User: The target is a DUF424 family protein from Candidatus Thermoplasmatota.

Target sequence: MNQEGGDTVSQAKKICIKMYVVGNEIMVAACDAELVGKTLKDGDINFKVSKDFYYDIQGDMKMLEEHLQKATIANLVGERCVKCGVEMGLIMEENILIIDGVPHAQFALMI

Starting nanobody, numbered sequentially: EVQLVESGGGVVQPGGSLRLSCVASRIIFSLHDMAWYRQTPGNQRDWLATIFTFGGTDYADSVKGRFTVSRDNAKNTVYLQMNSLRPEDTALYYCRDIQGDYWGQGTLVTVSS

In silico complex, binder last:
Amino acid sequence: MNQEGGDTVSQAKKICIKMYVVGNEIMVAACDAELVGKTLKDGDINFKVSKDFYYDIQGDMKMLEEHLQKATIANLVGERCVKCGVEMGLIMEENILIIDGVPHAQFALMI
Amino acid sequence: EVQLVESGGGVVQPGGSLRLSCVASRIIFSLHDMAWYRQTPGNQRDWLATIFTFGGTDYADSVKGRFTVSRDNAKNTVYLQMNSLRPEDTALYYCRDIQGDYWGQGTLVTVSS
Repeated sequence: MNQEGGDTVSQAKKICIKMYVVGNEIMVAACDAELVGKTLKDGDINFKVSKDFYYDIQGDMKMLEEHLQKATIANLVGERCVKCGVEMGLIMEENILIIDGVPHAQFALMI
Repeated sequence: EVQLVESGGGVVQPGGSLRLSCVASRIIFSLHDMAWYRQTPGNQRDWLATIFTFGGTDYADSVKGRFTVSRDNAKNTVYLQMNSLRPEDTALYYCRDIQGDYWGQGTLVTVSS
């Protein structure tokens, strides 16, 4: 029985999203769902994937794409979230940072 | 592990100015939005200002026009310039790394005549 409208890759591709409106900016913070609450460490560098910053809702990659289309600023953590930004032409691959084996990238449409 | 160290607090007369600094360690500072908060006894921390990695800023209405947030990524430092200080600005001032949700221990500002 079809439980969804077509072939949906649901649980294995979950991401966390939080959207902020700051003045005229729309900022999207998103991370691969399994990263929430973890601290990424690379040498002396620490990066905590804070639930308060990255998590308001949990969704799929289509939801992330829809949020990123509205975003003027984004902060993306994880292979799936960063790959989405690259495929949408918002993230350049040479600007991706790897922290504890995890990709991290940001974009802003204004400068 | 991550440390945010505020400094620059002190005692100042009404109408005076102070500049607070917050030095961050053990993060890639250029990737982090930074914010300032303050707290009076018995109250929750109040958000004051945010400076984003790309230089944009946002302010609480209570301090807009009087306070200016800035950053120096080469020094891993965020600043809060506070002008036209009032007795109600007396508080413990904290900086915050927003993405990592790290806080400093605070620096005390006292505005009294």

Model: All structures and changes in binding here come from a prediction model, not from measurement.

User: What does L31I, in the binder's CDR1, do?

Model: It makes the nanobody more likely to bind, by the model. The starting design has no reliable placement, whereas Ile31 rests against the target's Phe47, Leu97 and His104 and makes a backbone hydrogen bond to its Gln106. Isoleucine branches closer to the backbone than leucine, which may steady the loop on this largely nonpolar patch. The replacement is kept.

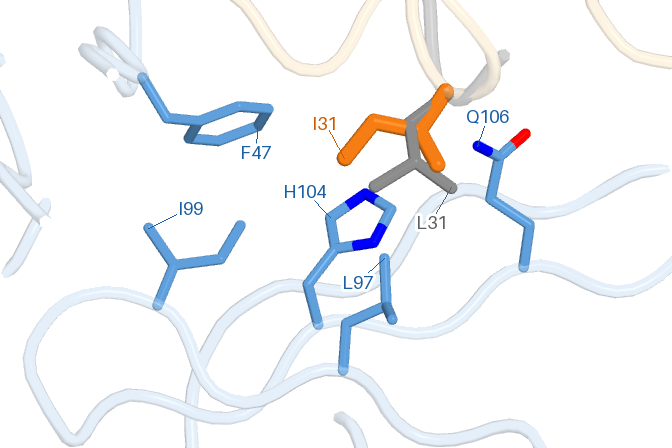
L31I near target Phe47, Leu97, His104 and Gln106, with the old side chain gray, the new one orange and target residues blue. Only one of the repeated predictions is pictured each time, with dashes for its possible hydrogen bonds; the text counts only contacts that most of the models share.

User: What about I28S in the same loop?

Model: Predicted affinity is far lower than for the best design so far. The binder's Ile28 packs against target Ile45 and Ile99, and with serine the model finds no dependable pose. A small polar side chain probably cannot cover these hydrophobic residues, so Ile28 stays.

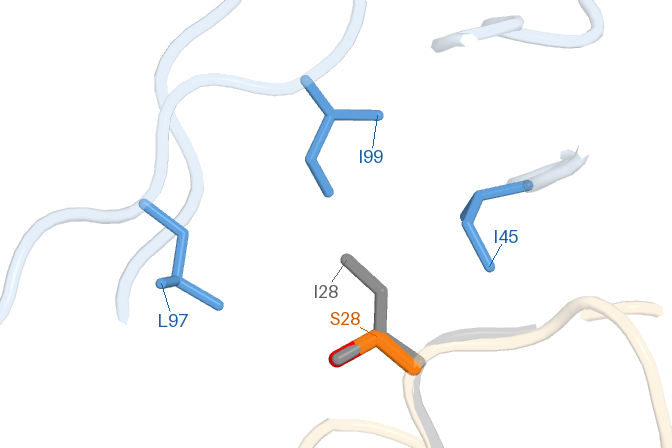
I28S, overlaid on the earlier design's pose, beside target Ile45, Leu97 and Ile99.

User: How do F54L in CDR2 and G100F in CDR3 fare together?

Model: The modelled interface deteriorates sharply, and both are dropped. The binder's Phe54 spans target Ile73, Gln106, Phe107 and Ala108, while Gly100 grazes target Lys48 and Ser50. The variant cannot be placed reliably. Leucine may underfill the first site, or phenylalanine may crowd the second.

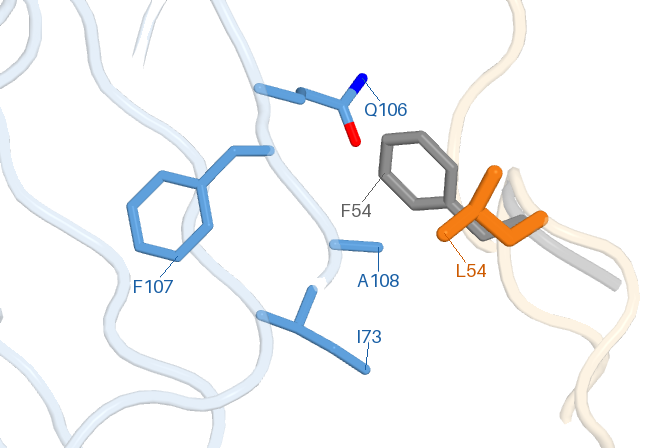
F54L, superimposed on the earlier pose, with target Ile73, Gln106, Phe107 and Ala108.

User: And R26G in CDR1 with T53Q in CDR2?

Model: This is a much poorer predicted binder, so neither is kept. The binder's Arg26 has a backbone-to-backbone hydrogen bond with target Asn46, and Thr53 has a hydrogen bond to target Gln106. Afterwards the pose is uncertain. Glycine could make the same backbone bond but may loosen the loop, and glutamine may be too long to stand in for threonine.

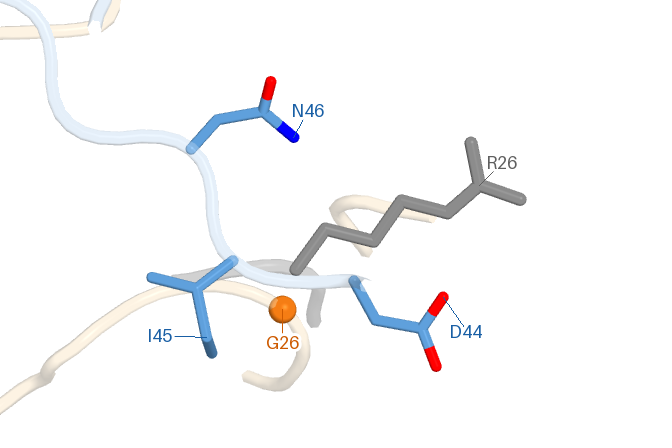
R26G alongside target Asp44, Ile45 and Asn46.

User: What happens with I28F?

Model: The nanobody is far less likely to bind, by the model. Where Ile28 sits on target Ile45 and Ile99, phenylalanine gives no convincing arrangement. Since serine also fares badly, this site seems to care about shape as well as hydrophobicity. Isoleucine remains.

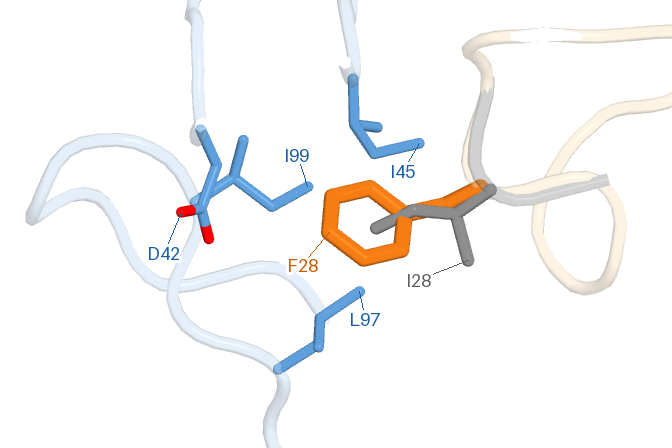
I28F among target Asp42, Ile45, Leu97 and Ile99.

User: What comes of F54M with G100Q?

Model: Predicted affinity is lower, and the pair is discarded. Phe54's packing around target Ile73 and Phe107, and Gly100's faint contact with target Lys48 and Ser50, give way to an unsettled pose. Flexible methionine may be a poor substitute for a flat ring, but once again the loss of glycine could be responsible.

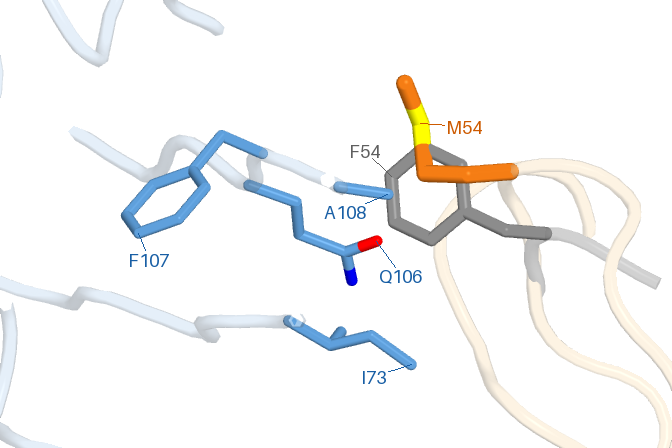
F54M facing target Ile73, Gln106, Phe107 and Ala108.

User: How does the trial of I98L, in CDR3, turn out?

Model: The modelled interface improves. Like isoleucine, Leu98 lies against target Phe53, but it adds a backbone hydrogen bond to target Ser50. The binder's Thr53 also gains packing against target Gln106. Moving the side-chain branch outward may let the backbone settle while preserving the hydrophobic contact. The best design so far now carries L31I and I98L.

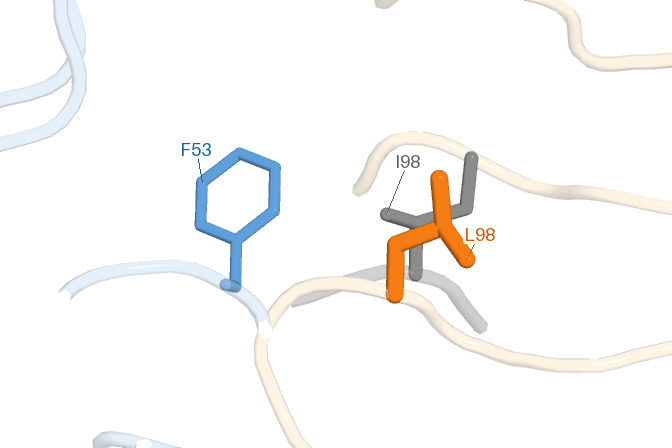
I98L next to target Phe53.

User: What about D33W in CDR1 together with F54V?

Model: The result is a poorer predicted binder. Asp33 only brushes target Met27 and Phe53, whereas Trp33 packs against both, reaches target Ile73 and Asn75, and hydrogen bonds to target Gln106. However, Val54 keeps only target Ala108, losing Phe54's contact with Ile73.

The binder's Phe52 also leaves target Val22, and its Gln99 trades backbone hydrogen bonds with target Ser50 for a bond to Asn75. Tryptophan's bulk may displace its neighbours, or valine may be too small. Neither is carried forward.

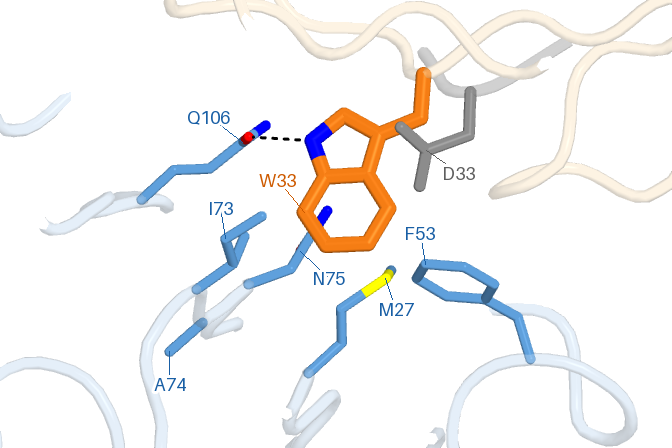
D33W with target Met27, Phe53, Ile73, Asn75 and Gln106.

User: And R26K combined with I28F?

Model: Predicted affinity is lower, so both are set aside. Lys26 retains the backbone bond to target Asn46 but lacks arginine's salt bridge to target Asp44. Phe28 touches target Ile45, Leu97 and Ile99, as isoleucine does in this design, and adds target Asp42. The missing salt bridge or a ring pressed against an acidic residue could account for the decline.

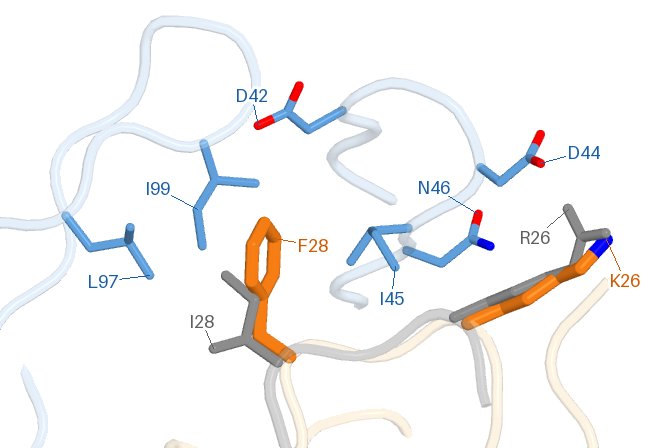
R26K and I28F near target Asp42, Asp44, Ile45, Asn46, Leu97 and Ile99.

User: What do T57V in CDR2 and L98I do?

Model: They make binding much less likely, by the model. Thr57 skims target Val22, while Val57 has no consistent contact. Ile98 still meets target Phe53, but binder residues 98 and 99 each lose a backbone hydrogen bond to target Ser50. This fits the earlier gain from leucine, though valine may share the blame. Thr57 and Leu98 stay.

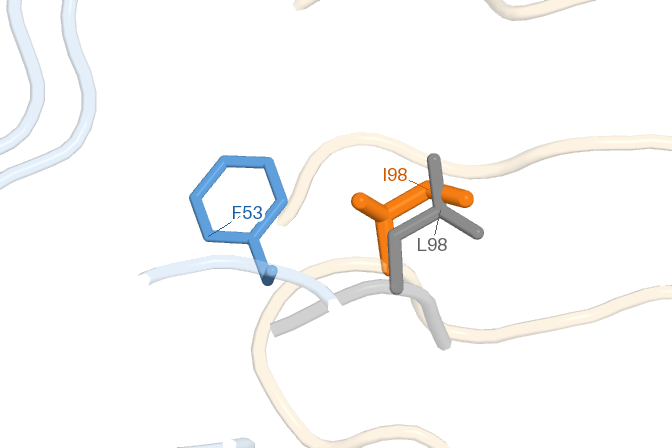
L98I beside target Phe53.

User: How about F52Y and T53R, neighbours in CDR2?

Model: The modelled interface deteriorates greatly, and neither is adopted. Phe52 leans on target Val22 and Met27, and Thr53 both packs against and hydrogen bonds to target Gln106. The variant has no trustworthy pose. A long, charged arginine may not fit threonine's place, or tyrosine's hydroxyl may be unwelcome among nonpolar residues.

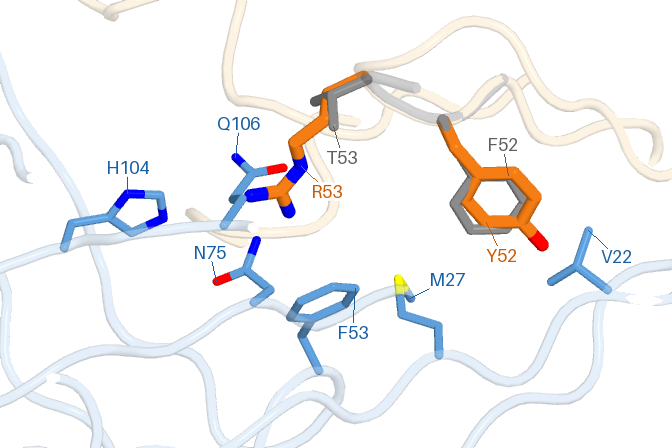
F52Y and T53R, laid onto the earlier pose, with target Val22, Met27, Phe53 and Gln106.

User: What is the effect of D101Y in CDR3?

Model: Predicted affinity is much lower. Asp101 makes only a glancing contact with target Ser50, yet with tyrosine the model cannot settle on a placement. So slight a contact does not explain the drop, although the ring might crowd the loop. The replacement is dropped.

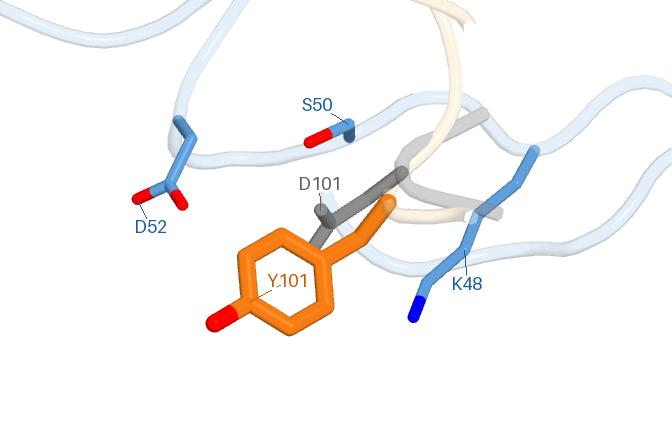
D101Y near target Lys48, Ser50 and Asp52.

User: And R26Q with D58R in CDR2?

Model: That pair gives a far poorer predicted binder and is not kept. Arg26 has its salt bridge to target Asp44 and backbone bond to target Asn46, while Asp58 lightly touches target Val22. No reliable pose remains after the replacements. Neutral glutamine cannot form the salt bridge, a plausible cost, but the charge reversal at binder position 58 may also matter.

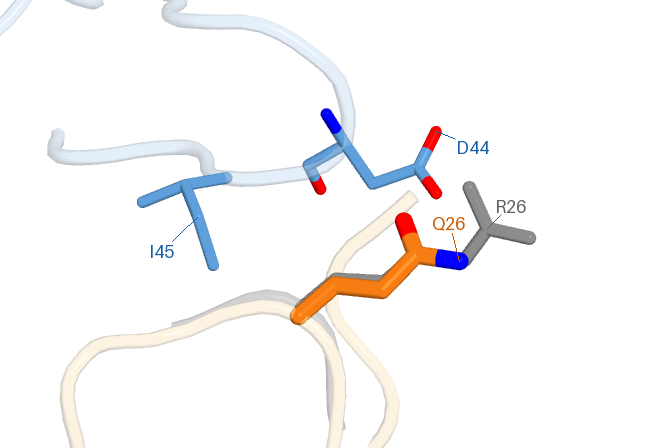
R26Q, overlaid on the earlier pose, beside target Asp44 and Ile45.

User: What follows from D33P in CDR1 and G56I in CDR2?

Model: Predicted affinity is higher. Pro33 packs against target Phe53, which aspartate only grazes, and Ile56 reaches target Glu25 and Ile73, where glycine has no stable contact. The binder's Arg26 adds packing on target Asp44 and a hydrogen bond to its backbone, and Gln99 bonds to the backbone of target Lys48. Meanwhile, binder His32 and Leu98 lose their packing on target Phe47 and Phe53, respectively.

Proline may stiffen its loop while isoleucine extends the interface, but their contributions cannot be separated. Both join the best design so far.

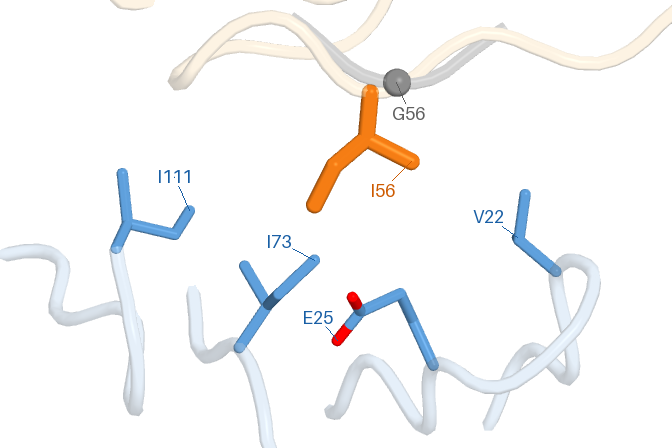
G56I with target Val22, Glu25, Ile73 and Ile111.

User: How do F52N and D101G fare?

Model: The variant is a better predicted binder, and both are kept. Asn52 gives up phenylalanine's packing on target Val22 and Met27 and just skims target Ile73. Gly101, like aspartate, hardly meets target Ser50. The binder's His32 regains target Phe47, while its Ile56 loses target Ile73. These contacts do not explain the gain; perhaps smaller side chains let the loops sit more comfortably.

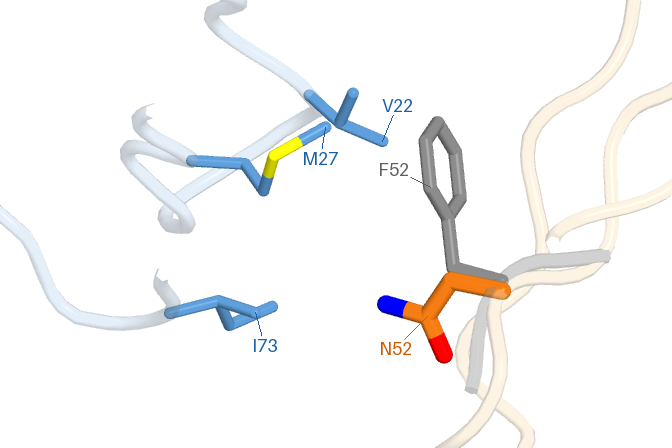
F52N near target Val22, Met27 and Ile73.

User: What does H32D in CDR1 change?

Model: Predicted affinity is about the same. His32 rests on target Phe47, while Asp32 has no lasting contact. The binder's Gln99 gains a backbone-to-backbone bond with target Ser50, and its Thr53 loses packing on target Gln106. These shifts may cancel, or the histidine contact may count for little. His32 stays.

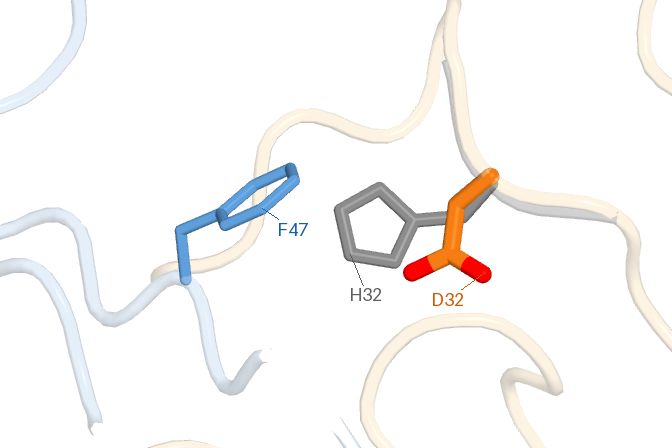
H32D beside target Phe47.

User: Which design is best overall?

Model: The one carrying L31I, D33P, F52N, G56I, I98L and D101G. It is far more likely to bind than the starting nanobody, by the model, and its interface is confidently predicted.

Its sequence: EVQLVESGGGVVQPGGSLRLSCVASRIIFSIHPMAWYRQTPGNQRDWLATINTFGITDYADSVKGRFTVSRDNAKNTVYLQMNSLRPEDTALYYCRDLQGGYWGQGTLVTVSS

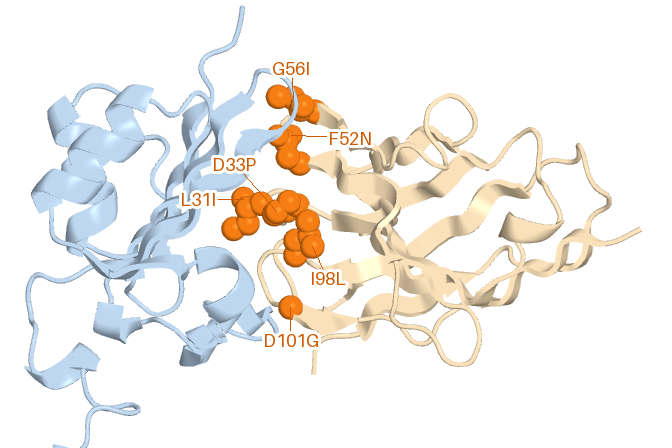
The whole final complex, with the target pale blue, the binder pale orange and side chains that differ from the start as orange spheres.

User: What does this target want from a binder?

Model: The predictions favor closely fitted hydrophobic side chains supported by hydrogen bonds. In CDR1, that means Ile28 on target Ile45, Leu97 and Ile99, and Ile31 on target Phe47 and His104. In CDR3, it means Leu98 on target Phe53. Single replacements support all three choices.

Paired trials suggest, less firmly, arginine at binder position 26 beside target Asp44 and Asn46, a compact hydrogen-bonding Thr53 at target Gln106, and an aromatic Phe54 across target Ile73, Phe107 and Ala108. The binder's Pro33 with Ile56, and Asn52 with Gly101, are favored as pairs. Its Gln99, bonded to target Lys48 and Ser50, and Arg96, in a salt bridge with target Asp52, also support the modelled interface, though neither is varied.

The predictions disfavor serine or phenylalanine at binder position 28 and tyrosine at 101, along with every tested pair that replaces its Arg26, Thr53, Phe54 or Gly100. They give no reason to add bulk just to make more contacts, since a larger side chain can touch more of the target in a design with lower predicted affinity.